A lysine on a helix of the target, an RNA helicase, stands out at this site: in the starting model it lies against aromatic rings from the binder while pairing its charge with the binder's acidic side chains. The binder is an 89-residue minibinder. All structures and binding effects here are computed, and only experiments could confirm them.

Target sequence: MKLQQTIQWVLDKLKSEGCLYQDDVVDYLVKNKIDEHLKENADGNLVLHTSVINAFRKVTEHTIVWVKPERYWRYRVPEDEPGREARG

Starting binder: SLSKEEKRREKNKKLAKEAIKEYKKIKKIRESGEKEKAKELAEDFFFYMFENIDLGEEDDDEPGYYGKYYDDVLKVLDDIGDKLWKIIQ

This is the structural model for those sequences.
Amino acid sequence: MKLQQTIQWVLDKLKSEGCLYQDDVVDYLVKNKIDEHLKENADGNLVLHTSVINAFRKVTEHTIVWVKPERYWRYRVPEDEPGREARG
Amino acid sequence: SLSKEEKRREKNKKLAKEAIKEYKKIKKIRESGEKEKAKELAEDFFFYMFENIDLGEEDDDEPGYYGKYYDDVLKVLDDIGDKLWKIIQ
């Protein structure tokens, strides 16, 4: 699976749902056996590969925010404070 | 011998040189009127670039992924990423 295809799926899913949990993306990749886009973090938990995060962050940096306590993405609104998680 | 940080910067510097060269090539192709080809090449290199950037230590699976040492080399790569994405869209 090319990285581009994974990013497109995430973007499409986010667009259709309005918000997207990181764990739901991980579950999709596991179900579809796209192991190259997954990694284990320092605690041994399965998370998105750094390349996925980097590319997704870049293509969404002006439109999407990361809500850290709940670990999900949603569209930015005018009331959002500057510098909220997504690096500019 | 180079420190861990110096090795990371060296790798990113090589990638930045490659990125500058590839962007210039893509820009020429776009300006020649081959916009679909330029878009394809920009898309391919954009994702290649983000697969190969070494952002340093990442204990954190959080999308605020730039390491604590955002430097001039990473800025070049970041700026080229913006330019490539503009062609892709």

That lysine is Lys58. From binder helix 2, Phe46 rests on target Lys58 and Val59, Phe50 on Asn54, Ala55 and Lys58, and Phe47 on Leu3, Gln4, Ile7 and Ala55. From helix 3, Asp78 and Asp82 form salt bridges with Lys58, and Trp85 meets Val59. In the connecting binder loop, Pro63 lies against target Ile53, Trp66 and Trp73.

The first step, Pro63→Asp + Lys68→Glu in the binder loop, is predicted to be tolerated. Asp63 trades the proline's nonpolar contacts for a salt bridge with the target's own Lys68, but also approaches the like charge of target Glu85. Gains and losses may cancel. Binder position 68 has no lasting contact either way, and the starting design stays.

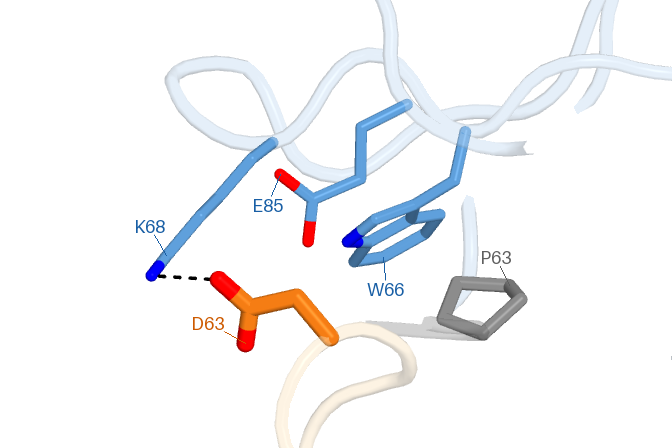
Pro63→Asp with the old binder overlaid on the new pose: old side chain gray, new one orange, and target Trp66, Lys68 and Glu85 blue. Here and below, any dashes link polar atoms that lie close in one sampled model; the text follows the consensus of the predictions, so the two can differ.

Phe47→Arg + Asp82→Tyr is predicted to be severely damaging. Helix 2 loses the ring beside target Leu3 and Ile7, and helix 3 loses a charged partner for Lys58. No reliable bound arrangement emerges, so neither loss can be singled out.

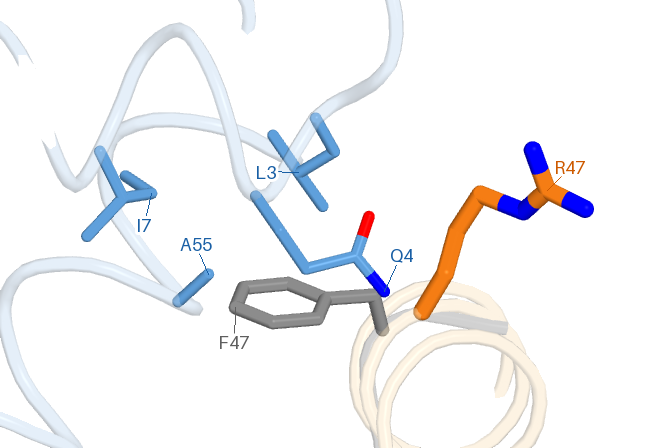
Phe47→Arg with target Leu3, Gln4, Ile7 and Ala55.

With Glu51→Ala + Tyr70→Phe, the predicted effect is neutral. Glu51 on helix 2 leans on target Leu3, whereas alanine only grazes target Ser51, and loop position 70 has no stable contact before or after. The glutamate seems dispensable here, and the pair is not kept.

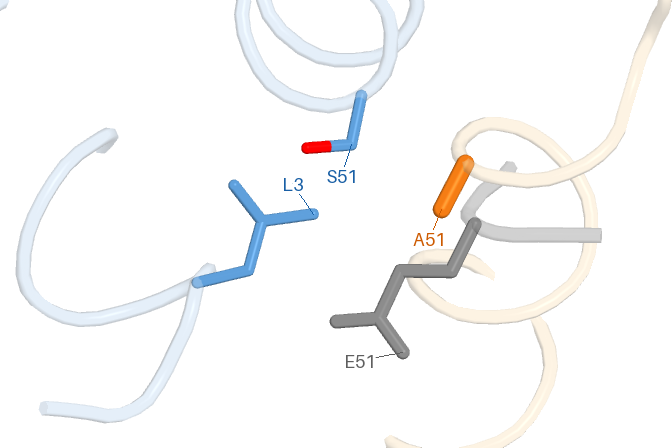
Glu51→Ala with target Leu3 and Ser51.

Glu51→Ile + Pro63→Asn is predicted to be highly damaging. It replaces residues touching target Leu3 and the Ile53, Trp66 and Trp73 patch, and the binder can no longer be placed with confidence. Both positions have accepted other side chains, and the contacts do not explain the difference.

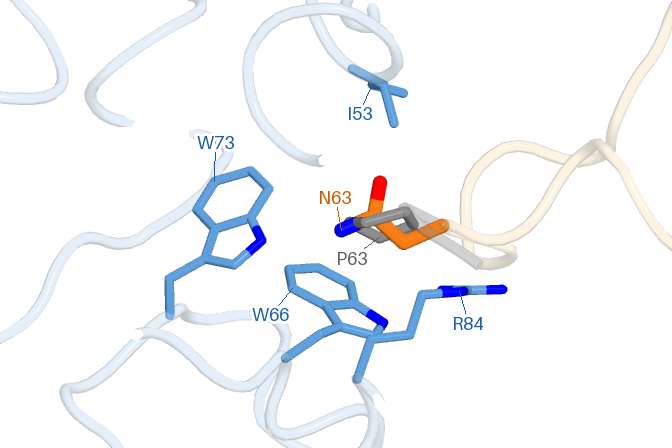
Pro63→Asn with target Ile53, Trp66, Trp73 and Arg84.

The next step, Arg30→Phe + Pro63→Gly, is predicted to be tolerated. Position 30 on helix 1 has no persistent target contact. Glycine gives up the proline's packing but hydrogen-bonds through its backbone to target Trp73, while binder Glu62 gains a backbone bond to target Trp66. These may compensate for the missing ring. The starting design remains the best design so far.

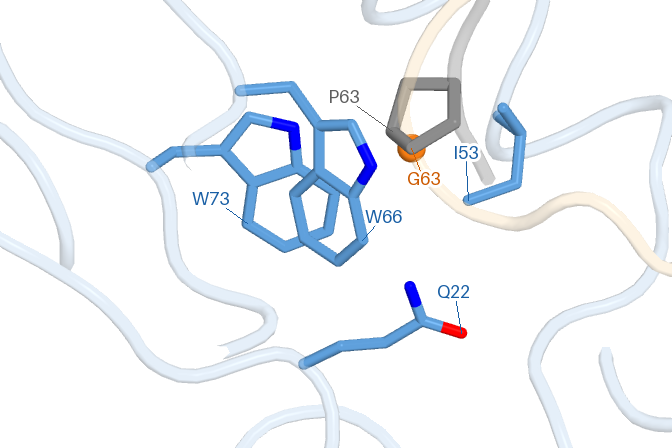
Pro63→Gly with target Gln22, Ile53, Trp66 and Trp73.

Leu55→Thr + Asp61→Val, both in the loop, is predicted to be neutral and is set aside. Position 55 still only brushes target Asn54, and Val61 loses the aspartate's contact with target Val47. The binder shifts, taking Pro63 off its patch and pairing Glu62 with target Arg84, which suggests that the loop has alternative resting places.

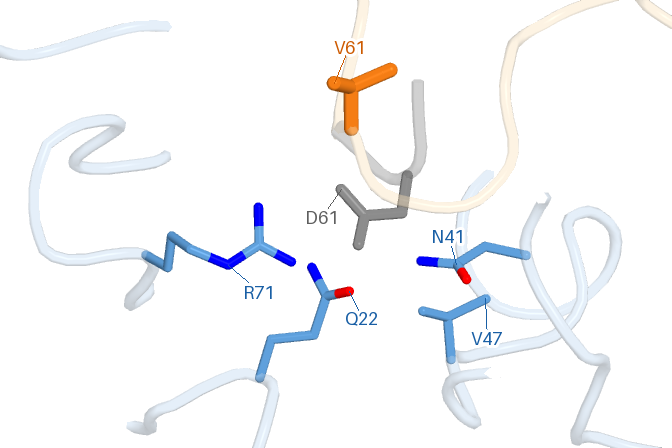
Asp61→Val with target Gln22, Asn41, Val47 and Arg71.

On helix 2, Asp44→Ile + Phe47→Ala is predicted to be tolerated. Position 44 loses a faint contact with target Gln4, and Ala47 reaches only Leu3. Binder Phe46 moves from target Lys58 and Val59 to Leu3 and Ala55, perhaps filling in for the missing ring. Neither mutation is carried forward.

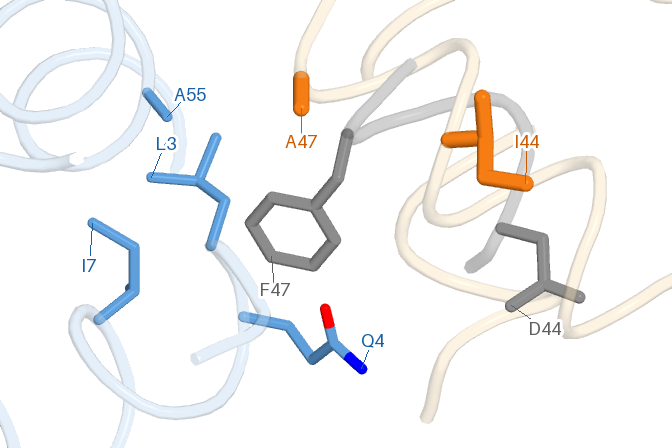
Asp44→Ile + Phe47→Ala with target Leu3, Gln4, Ile7 and Ala55.

Leu55→Phe + Glu58→Arg is predicted to be advantageous and gives a new best design so far. Where leucine hardly reaches the target, the broader Phe55 lies against Thr50 and Asn54. Loop residue 58 exchanges its salt bridge to target Lys39 for a like-charge approach, but hydrogen-bonds to target Thr50 and the Leu48 backbone. Either mutation could supply the gain.

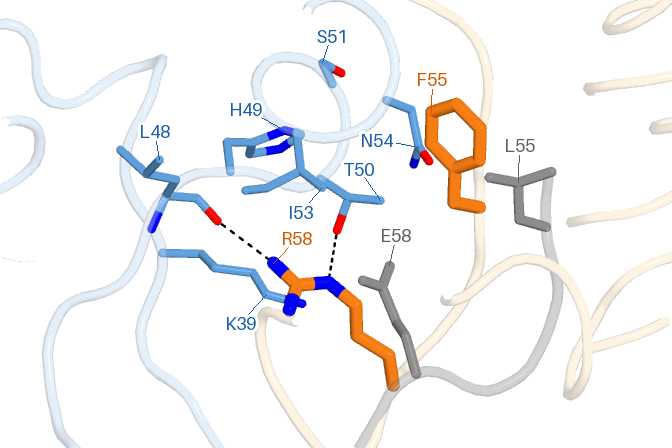
Leu55→Phe + Glu58→Arg with target Lys39, Leu48, Thr50 and Asn54.

Built on that design, Glu51→Ser + Gly81→Glu is predicted to be advantageous and is kept. Serine gives up the glutamate's packing and hydrogen bond at target Leu3. On helix 3, Glu81 runs alongside target Lys58 and forms a salt bridge that glycine cannot offer. This is a plausible source of the gain, though it is not tested alone.

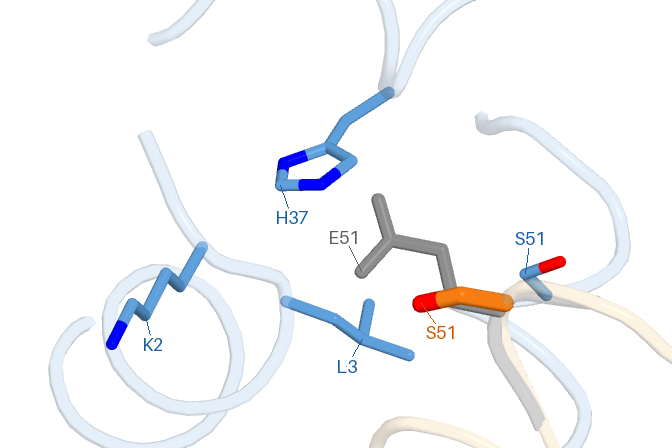
Glu51→Ser with target Lys2, Leu3, His37 and Ser51.

The step Glu43→Ile + Arg58→Glu is predicted to be advantageous, and both mutations carry forward. Ile43 on helix 2 loses the hydrogen bond to target Gln4, while the restored Glu58 leaves target Thr50 and just skims Lys39. These thinner contacts do not explain the improvement, but the arginine is evidently not required.

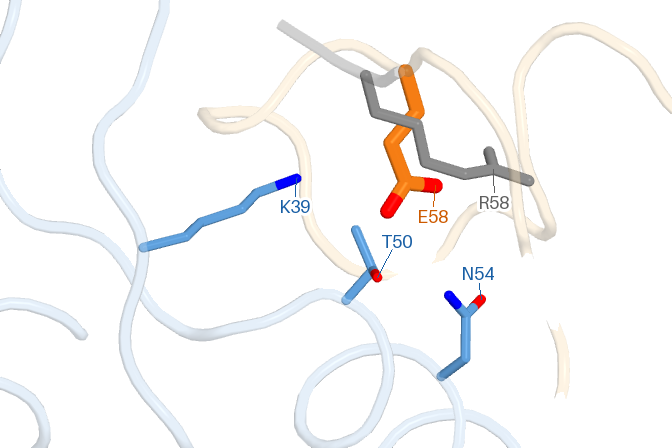
Arg58→Glu with target Lys39, Thr50 and Asn54.

Phe55→Gln + Trp85→Asp is predicted to be strongly damaging. Polar side chains replace the loop ring on target Thr50 and Asn54 and the helix 3 ring on target Val59, and no dependable pose remains. Lost aromatic packing is a likely cause, with each ring's share unknown.

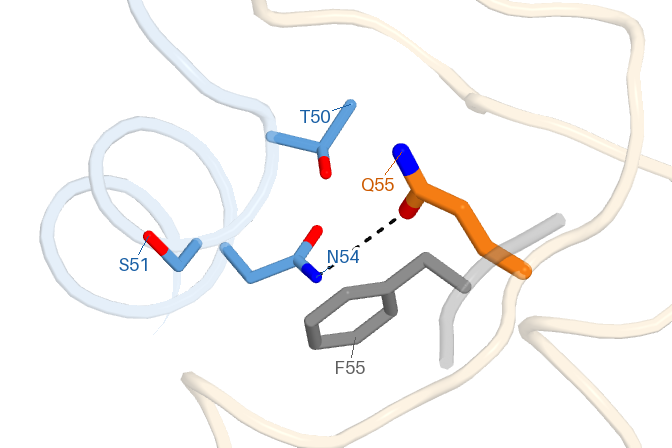
Phe55→Gln with target Thr50, Ser51 and Asn54.

For Phe55→Tyr + Pro63→Gly, the prediction is neutral, leaving the best design so far unchanged. Tyrosine keeps the contacts with target Thr50 and Asn54, so either ring seems to fit. Gly63 only skirts the patch where proline meets target Ile53, and binder Asp61 loses a salt bridge to target Arg71, at no evident net cost.

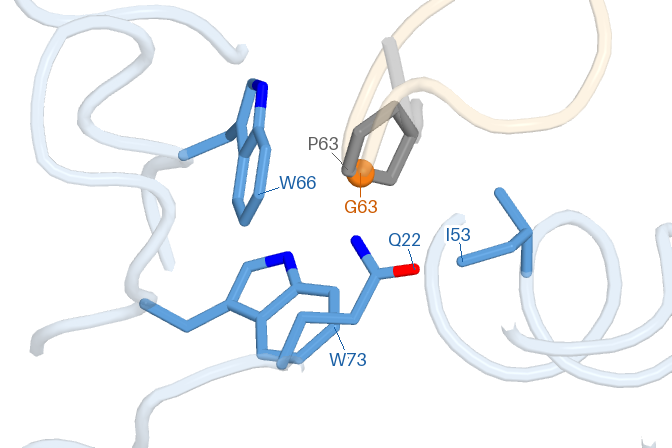
Pro63→Gly shown with target Gln22, Ile53, Trp66 and Trp73.

Phe47→Asp + Pro63→Asp is predicted to be damaging. Asp47 stays against target Leu3 and bonds to its backbone but loses Gln4 and Ile7, and binder Phe46 leaves target Lys58 and Val59. Asp63 finds a hydrogen bond to target Trp73 and a salt bridge to Arg84. Since Asp63 is tolerated in an earlier design, suspicion falls on the charge at position 47, beside nonpolar target residues.

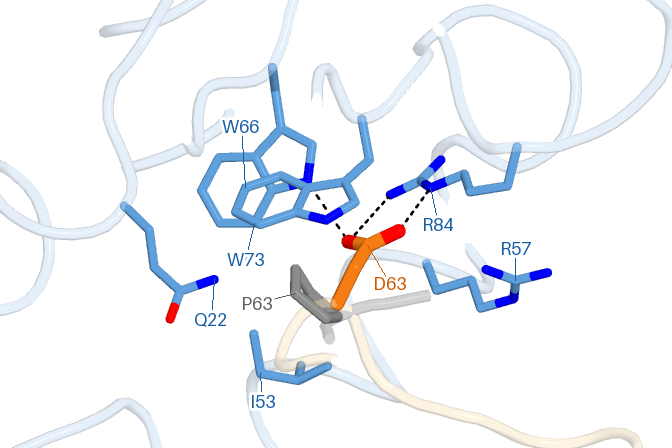
Pro63→Asp with target Ile53, Trp66, Trp73 and Arg84.

The helix 2 pair Phe46→Asp + Ser51→Glu is predicted to be severely damaging. Asp46 abandons target Lys58 and Val59, the binder shifts, and its Glu51 hydrogen-bonds to target His49. Binder Glu81 also loses its salt bridge to Lys58. Earlier designs accommodate Glu51, making the loss of the ring the likelier cause.

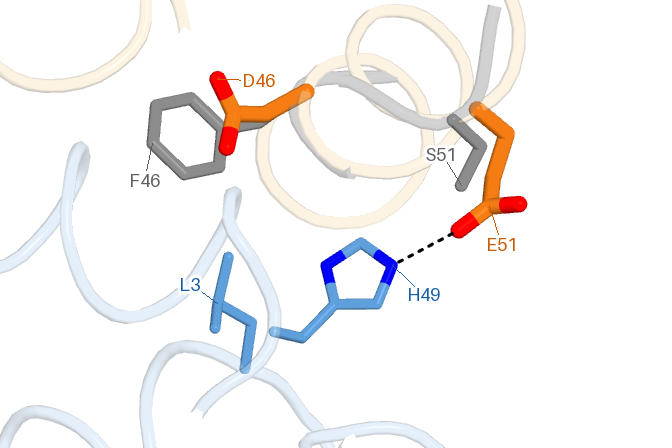
Phe46→Asp + Ser51→Glu with target Leu3 and His49, the old binder overlaid on the new pose.

Phe47→Lys + Phe50→Asn is predicted to be highly damaging. In a shifted pose, Lys47 leaves the target's Leu3 and Ile7 to pair with its Glu36. Asn50 hydrogen-bonds to target Asn54 but no longer covers Ala55 or Lys58, and binder Phe46 is displaced too. The new polar contacts apparently cannot replace the rings.

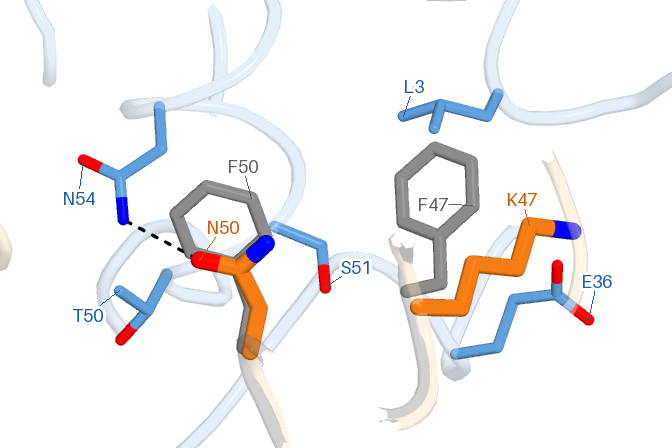
Phe47→Lys + Phe50→Asn with target Leu3, Glu36, Thr50, Ser51 and Asn54, the old binder overlaid on the new pose.

Ser51→Glu + Asp82→Ser is predicted to be advantageous and becomes the best design so far. Binder Glu51 settles back onto target Leu3. On helix 3, Asp82 pairs with target Lys58 but also sits near target Glu61, whereas neutral serine hydrogen-bonds to the lysine without that like-charge encounter. Reduced repulsion may help, as may the recovered packing.

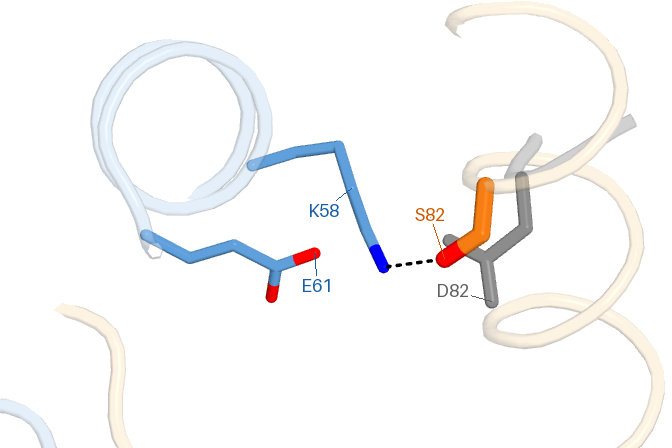
Asp82→Ser with target Lys58 and Glu61.

On this background, Phe46→Tyr + Asp61→Tyr is predicted to be strongly damaging. Tyr46 holds target Val59 but loses Lys58, against which binder Glu81 also stops packing. In the loop, Tyr61 trades a salt bridge with target Arg71 and a backbone bond to Trp66 for hydrogen bonds to Gln22 and Asn45. Either the added hydroxyl at 46 or the rearranged loop could be responsible.

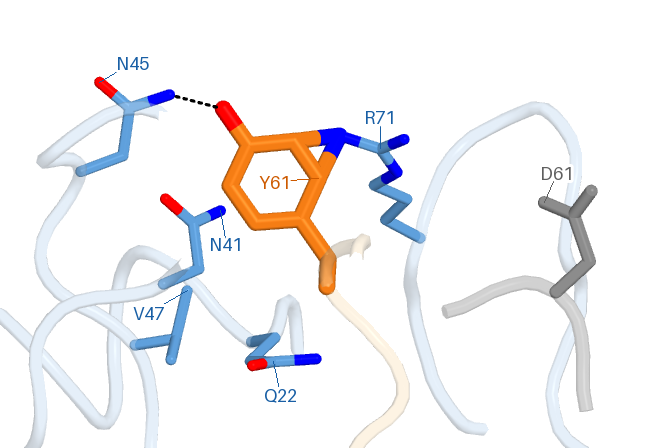
Asp61→Tyr with target Gln22, Asn45, Val47 and Arg71, the old binder overlaid on the new pose.

Phe50→Met + Ser82→Glu is predicted to be severely damaging. Methionine retains target Asn54 and Ala55 but misses Lys58. Glu82 restores a salt bridge to that lysine and again puts negative charge near target Glu61. Thinner packing and renewed repulsion may both contribute.

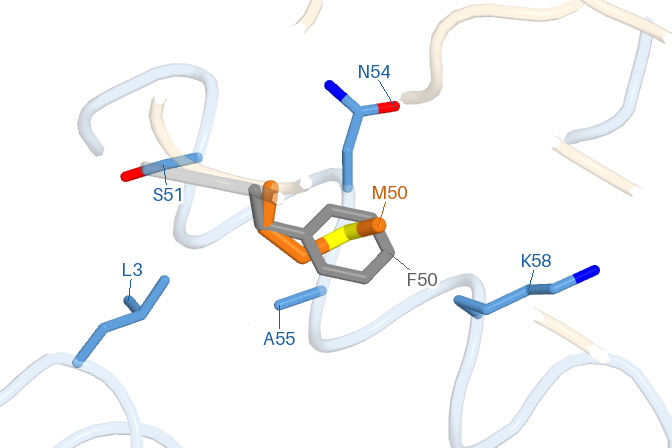
Phe50→Met with target Asn54, Ala55 and Lys58.

The best design overall is the one produced by Ser51→Glu + Asp82→Ser. It is predicted to be far better than the start, with a confidently modelled interface. Positions 51 and 58 have returned to glutamate, so the net change is Glu43→Ile + Leu55→Phe + Gly81→Glu + Asp82→Ser.

Final binder: SLSKEEKRREKNKKLAKEAIKEYKKIKKIRESGEKEKAKELAIDFFFYMFENIDFGEEDDDEPGYYGKYYDDVLKVLDDIESKLWKIIQ

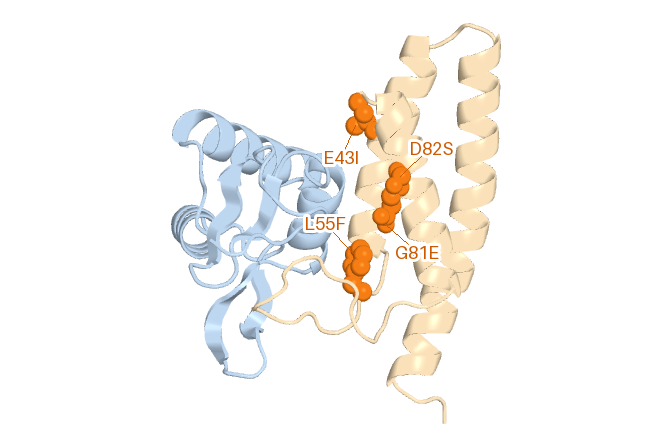
The whole final complex, with the target pale blue, the binder pale orange and side chains that differ from the start as orange spheres.

The predictions favor a binder that surrounds target Lys58 and covers its helix with aromatic rings: Phe46 over Lys58 and Val59, Phe50 over Asn54, Ala55 and Lys58, Trp85 on Val59, and phenylalanine or tyrosine at 55 beside Asn54. Every step that replaces Phe46, Phe50 or Trp85 fares much worse, even with a similar side chain, although each includes a second mutation. For the lysine's charged tip, the favored binder partners are acidic residues at 78 and 81 and a small, neutral hydrogen-bonding residue at 82, near target Glu61.

At binder position 47, facing target Leu3 and Ile7, the predictions favor a nonpolar side chain, with alanine tolerated in one pairing. The loop is more adaptable: its Asp61 and Glu62 end up paired with target Arg71 and Lys68, and its Pro63 can give way to glycine. The changes to avoid, on these predictions, are a charge at 47, polar replacements for the rings along the target helix, and probably an acid at 82, even though it offers a salt bridge.